Biochemist: The target is beta-lactamase HcpC from an unclassified Pseudoalteromonas.

Target sequence: MLEQNPELTPETQALIEKAQRGDADAQCNLGLMYINGQGVAQSDEKAVEYYHLAAEQGNALGQCNLGVMYKRGKGVAQSDEKAVKYYQLAAGQGNALGQCNLGVMYERGKGVAQSDESG

Starting minibinder: MEKLTKSERRLAAFKAHRNFLKNVPAEMLLHIDEEDFEEFSDSMLSIIDSTYEEMKKKLGEEEAERLLSDFRSLMYEKFSEYREVKKAA

Structural biologist: All the structures and binding effects here are computed predictions, not laboratory measurements.

Biochemist: What do E39W and S43I, in the binder's third helix, do?

Structural biologist: The mutant comes out far behind the starting design in the prediction. E39 makes salt bridges with target K71 and R108, and S43 hydrogen-bonds to target E107. Hydrophobic replacements probably leave those charges without partners, but the mutant has no reliable placement to inspect.

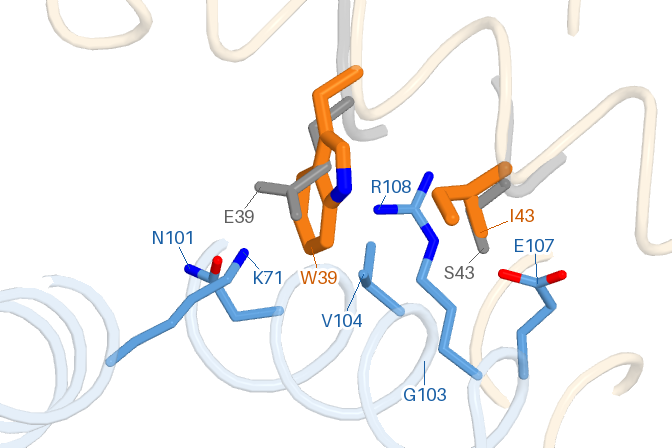
E39W and S43I laid onto the earlier pose near target K71, E107 and R108, with old side chains gray, new ones orange and target residues blue. These views use one predicted model apiece and draw its polar contacts as dashes; the description keeps to bonds found in a majority of the models.

Biochemist: And E2I, in the binder's opening loop?

Structural biologist: Predicted binding is about unchanged. E2 only grazes target A113, while I2 hydrogen-bonds to it through the backbone, which needs no particular side chain. The substitution is not kept.

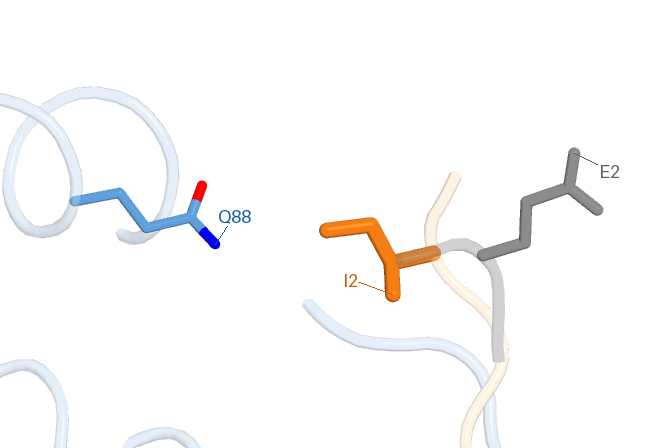
E2I, shown with target Q88.

Biochemist: What about E2R with S43V?

Structural biologist: That pair is expected to hurt. R2 finds no lasting partner, and binder L4 loses its backbone bond to target A113. V43 still touches target V104 but lacks the hydroxyl that bonds to E107. Either substitution could be responsible.

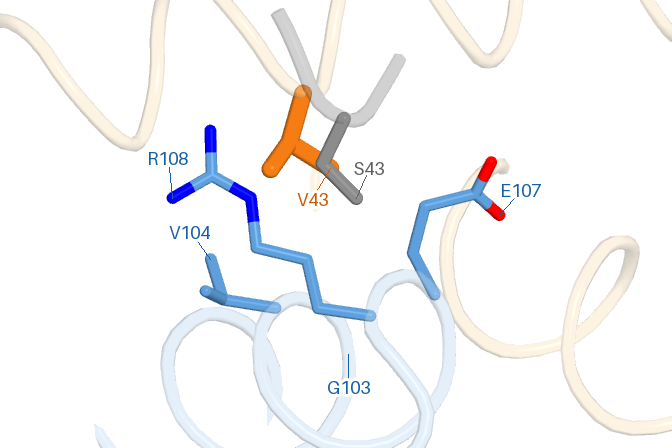
S43V beside target V104 and E107.

Biochemist: How do T5R in the opening loop and F40K in the third helix fare?

Structural biologist: This mutant is predicted to bind more weakly. R5 reaches target E117. F40 rests against target C100, N101 and V104, whereas K40 hydrogen-bonds to N101 and leaves V104. Binder D36 also loses its salt bridge to target R72. A charge may suit this largely nonpolar spot poorly, though the lysine is not tested alone.

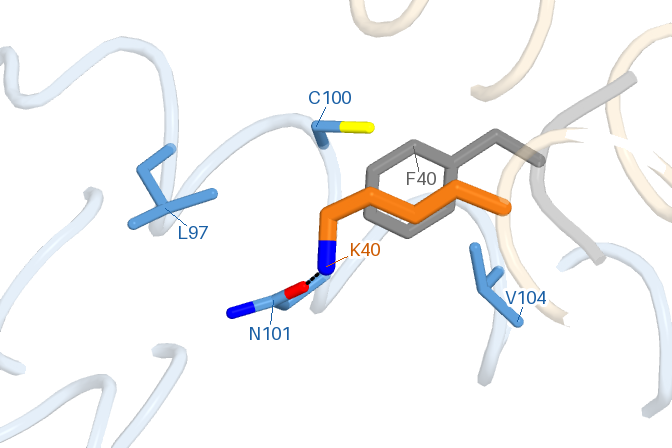
F40K among target L97, C100, N101 and V104.

Biochemist: And S7H, in the first helix?

Structural biologist: It comes out level in the prediction, presumably because neither serine nor histidine keeps hold of the target here.

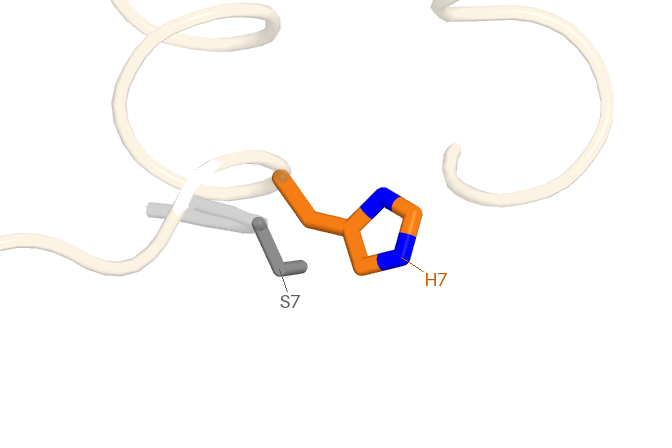
S7H, with no target residue near enough to draw.

Biochemist: What happens with A13I in the first helix and D36Y in the third?

Structural biologist: They are expected to hurt badly, and no trustworthy complex emerges. A13 fits against target G103, Y106 and E107, where isoleucine may be too bulky. Tyrosine cannot reproduce D36's salt bridge with target R72, so both substitutions are suspects.

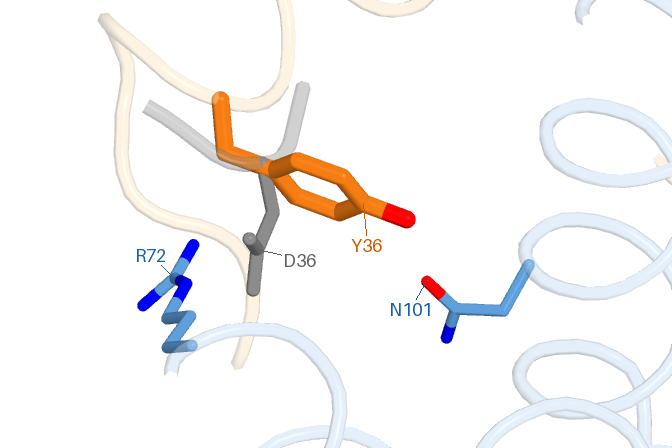
D36Y laid onto the earlier pose near target R72 and N101.

Biochemist: How about K3E, in the opening loop, with F40Y?

Structural biologist: The prediction hardly moves, so the starting design remains the best design so far. E3 keeps the lysine's contacts with target A113 and S115 and adds Q114. Y40 keeps the phenylalanine's neighbors and adds a hydrogen bond to target N101, with no evident net benefit.

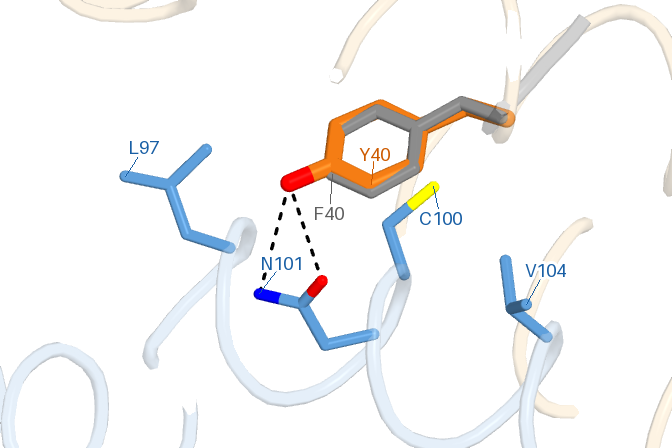
F40Y beside target C100, N101 and V104.

Biochemist: What do A12L and H17F, both in the first helix, do?

Structural biologist: The mutant is predicted to bind more tightly and becomes the best design so far. L12 lies against target Y106, as the alanine does, and F17 takes over the histidine's contacts with target C100, G103 and V104. Binder F20 also gains a backbone hydrogen bond to target Q99. More hydrophobic side chains probably cover these nonpolar surfaces better, but the credit cannot be divided.

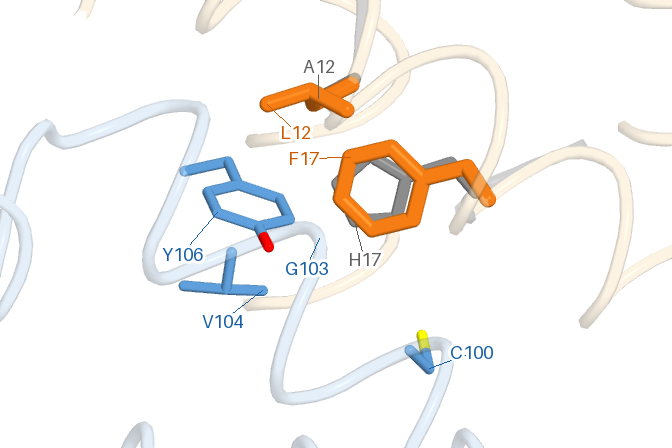
H17F and A12L against target C100, G103, V104 and Y106.

Biochemist: From that design, what does F17Y do?

Structural biologist: It comes out behind in the prediction. The ring keeps the same neighbors, and tyrosine adds hydrogen bonds to the backbone of target G103 and V104. These may not repay the cost of taking its hydroxyl out of water.

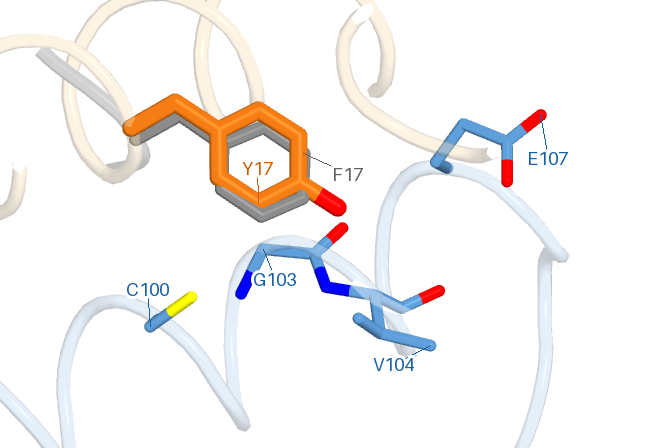
F17Y beside target C100, G103 and V104.

Biochemist: And R9W in the first helix with E39P in the third?

Structural biologist: Much weaker binding is predicted, with no dependable binding position. R9 hydrogen-bonds to target Q114 and the backbone of Y106 and E107, a network tryptophan is unlikely to reproduce. Proline removes E39's salt bridges and may also distort the helix.

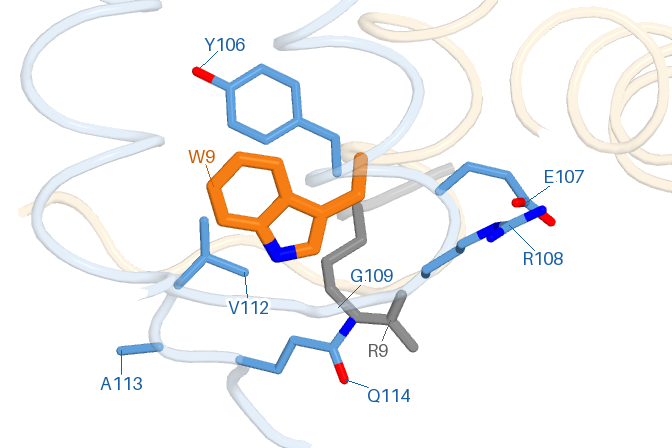
R9W near target Y106, E107 and Q114.

Biochemist: What about R9F and F20M, both in the first helix?

Structural biologist: Together they fall far behind in the prediction. F9 touches target Y106 but loses the arginine's hydrogen bonds. M20 retains target C100 while giving up A96 and the bond to Q99. Both the polar and the nonpolar losses could contribute.

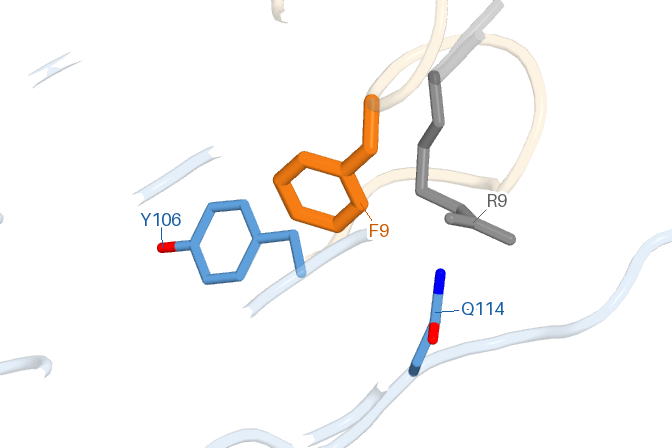
R9F near target Y106 and Q114, with the old binder laid onto the new pose.

Biochemist: How does L4I, in the opening loop, fare?

Structural biologist: It is expected to make little difference and is not kept. The contact with target V112 goes, but the backbone bonds to target A113 and S115 remain, suggesting that the main chain matters more here.

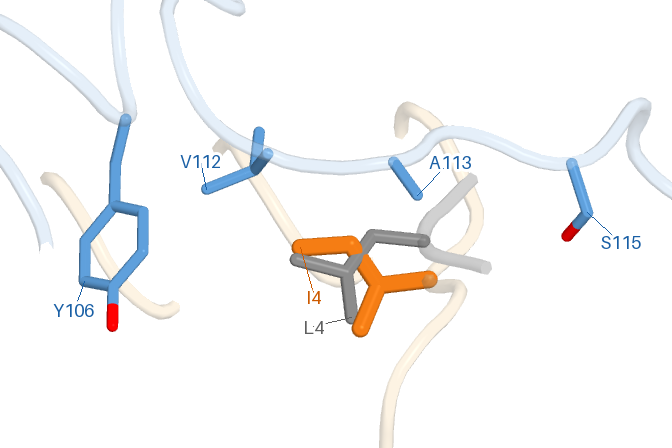
L4I beside target V112, A113 and S115.

Biochemist: And F17I?

Structural biologist: That mutant is predicted to bind far more weakly. Where phenylalanine covers target C100, G103 and V104, isoleucine holds no stable contact. Its shorter side chain, branched near the backbone, probably cannot reach across the patch.

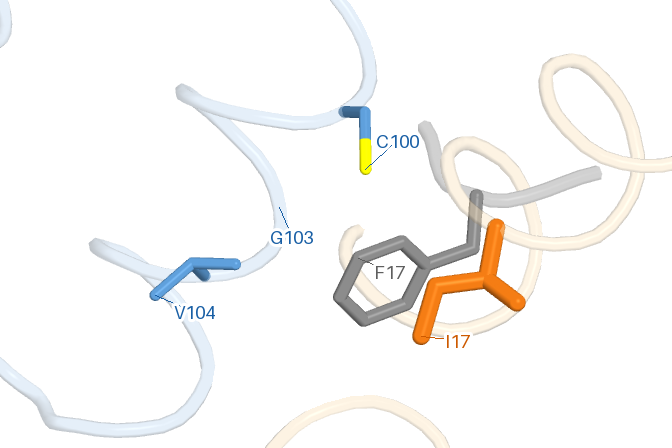
F17I with target C100, G103 and V104.

Biochemist: What do the loop substitutions K3F and I32D do?

Structural biologist: They are expected to hurt greatly, leaving the binder's position uncertain. K3 only brushes the target, while I32 rests on target L97. Aspartate would be a poor partner for that leucine, although an effect of F3 cannot be excluded.

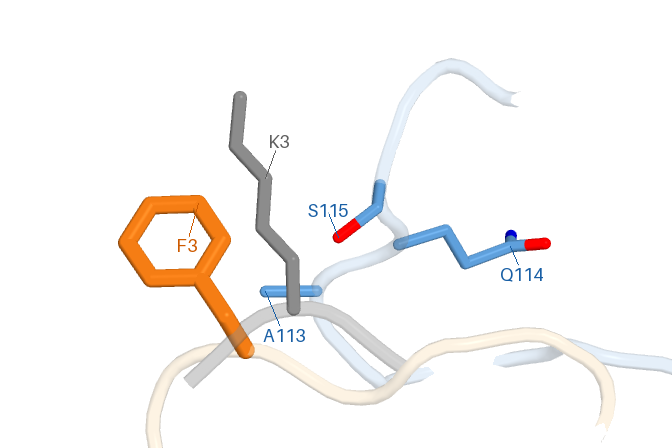
K3F near target A113, Q114 and S115.

Biochemist: How about F17L?

Structural biologist: Weaker binding is predicted. Leucine keeps target C100 but loses G103 and V104. Being hydrophobic seems insufficient here: a flat ring may fit better over the space that glycine leaves.

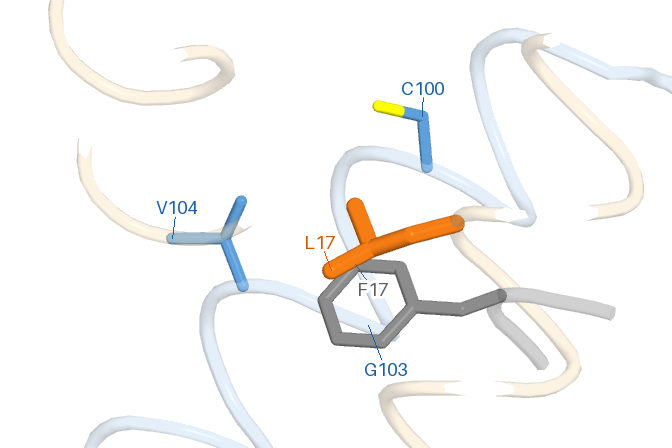
F17L with target C100, G103 and V104.

Biochemist: What happens with A13N and F20L, both in the first helix?

Structural biologist: The mutant comes out far behind in the prediction and cannot be placed reliably on the target. Asparagine may crowd the spot where A13 meets target G103, Y106 and E107, and leucine may cover target A96 and C100 less well than the F20 ring. Their effects cannot be separated.

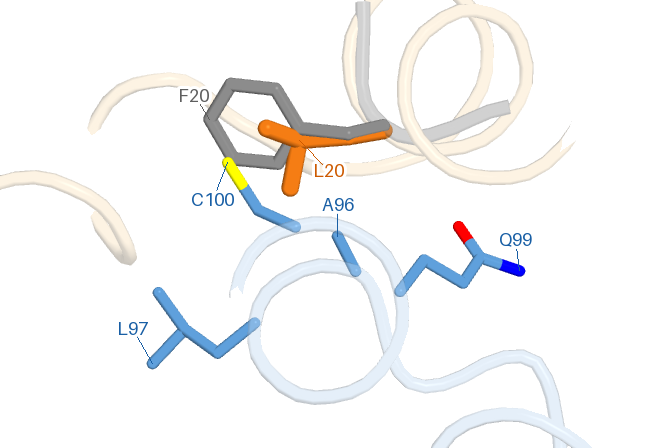
F20L laid onto the earlier pose near target A96, Q99 and C100.

Biochemist: And F40A?

Structural biologist: It comes out ahead in the prediction and joins L12 and F17 in the best design so far. Alanine only skims target C100 and V104, where the ring sits against both and N101. Elsewhere, binder A16 now meets target L102, and binder F20 rests against target Q99. Removing bulk may let the first helix settle better, but the local contacts do not explain the gain.

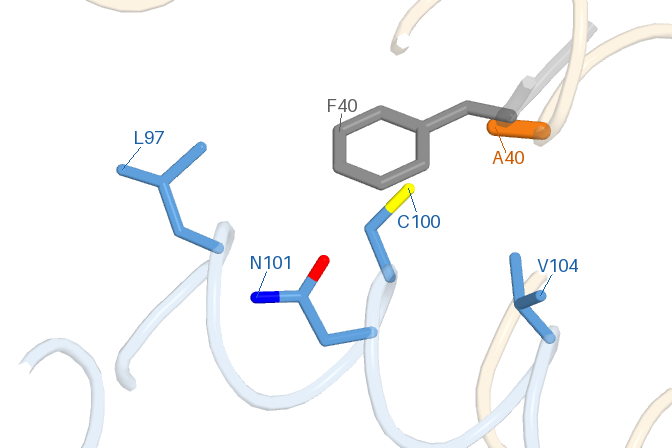
F40A near target C100, N101 and V104.

Biochemist: What about M28V in the second helix with S46R in the third?

Structural biologist: Predicted binding stays about the same, and neither is kept. V28 touches target L97, as methionine does. R46 replaces the serine's hydrogen bond to target E107 with a salt bridge, but approaches the positive target R108.

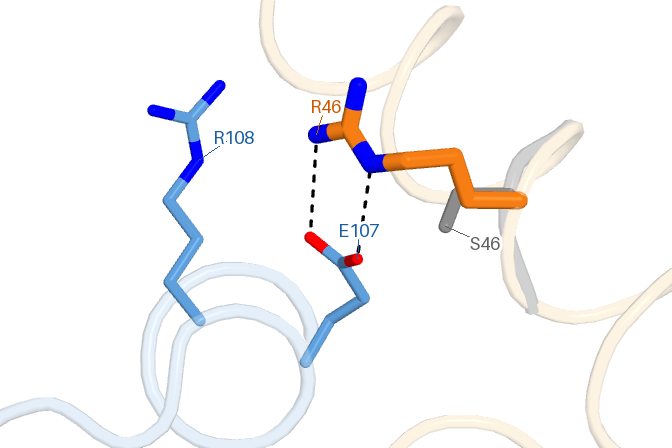
S46R in the paired mutant, beside target E107 and R108.

Biochemist: And S46R alone?

Structural biologist: It too comes out level in the prediction and is not kept. The same salt bridge with target E107 forms, and repulsion from target R108 plausibly cancels its benefit.

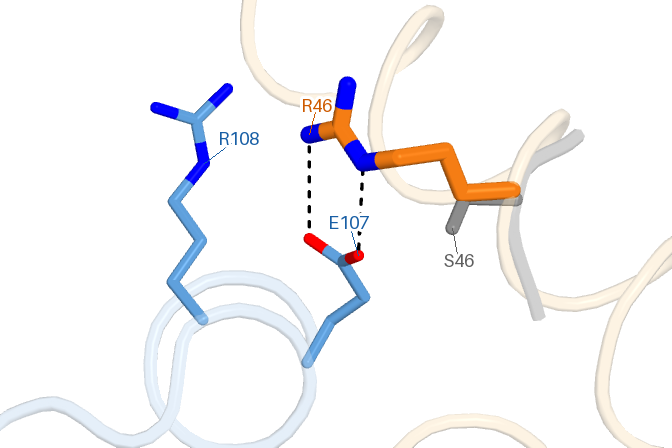
S46R alone, beside target E107 and R108.

Biochemist: Which design is best overall?

Structural biologist: The one carrying A12L, H17F and F40A. It is predicted to bind far more tightly than the start, with a confidently modelled interface.

Final sequence: MEKLTKSERRLLAFKAFRNFLKNVPAEMLLHIDEEDFEEASDSMLSIIDSTYEEMKKKLGEEEAERLLSDFRSLMYEKFSEYREVKKAA

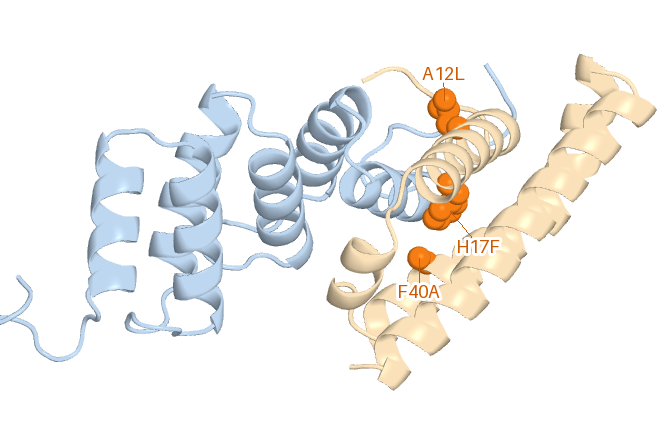
The final complex, with the target pale blue, the binder pale orange and the A12L, H17F and F40A side chains as orange spheres.

Biochemist: So what does this target want from a binder?

Structural biologist: The predictions favor a binder helix laid along the target's surface from A96 to Y106. The clearest preference is phenylalanine at binder position 17, ahead of tyrosine, leucine and especially isoleucine. Around it sit hydrophobic L12 and F20 and a small A13, while alanine is preferred to phenylalanine at 40. Nonpolar residues at 28 and 32 cover target L97.

The favored design also keeps its polar anchors: L4's backbone bonds, R9's hydrogen bonds, acidic D36 and E39 facing target R72, K71 and R108, and S43's hydroxyl at target E107. Support for those side chains comes from paired substitutions, so their individual importance is less certain. The predictions argue against swapping them for hydrophobic residues, putting charges at 32 or 40, or enlarging 13, and an extra hydrogen bond or salt bridge is not in itself expected to help.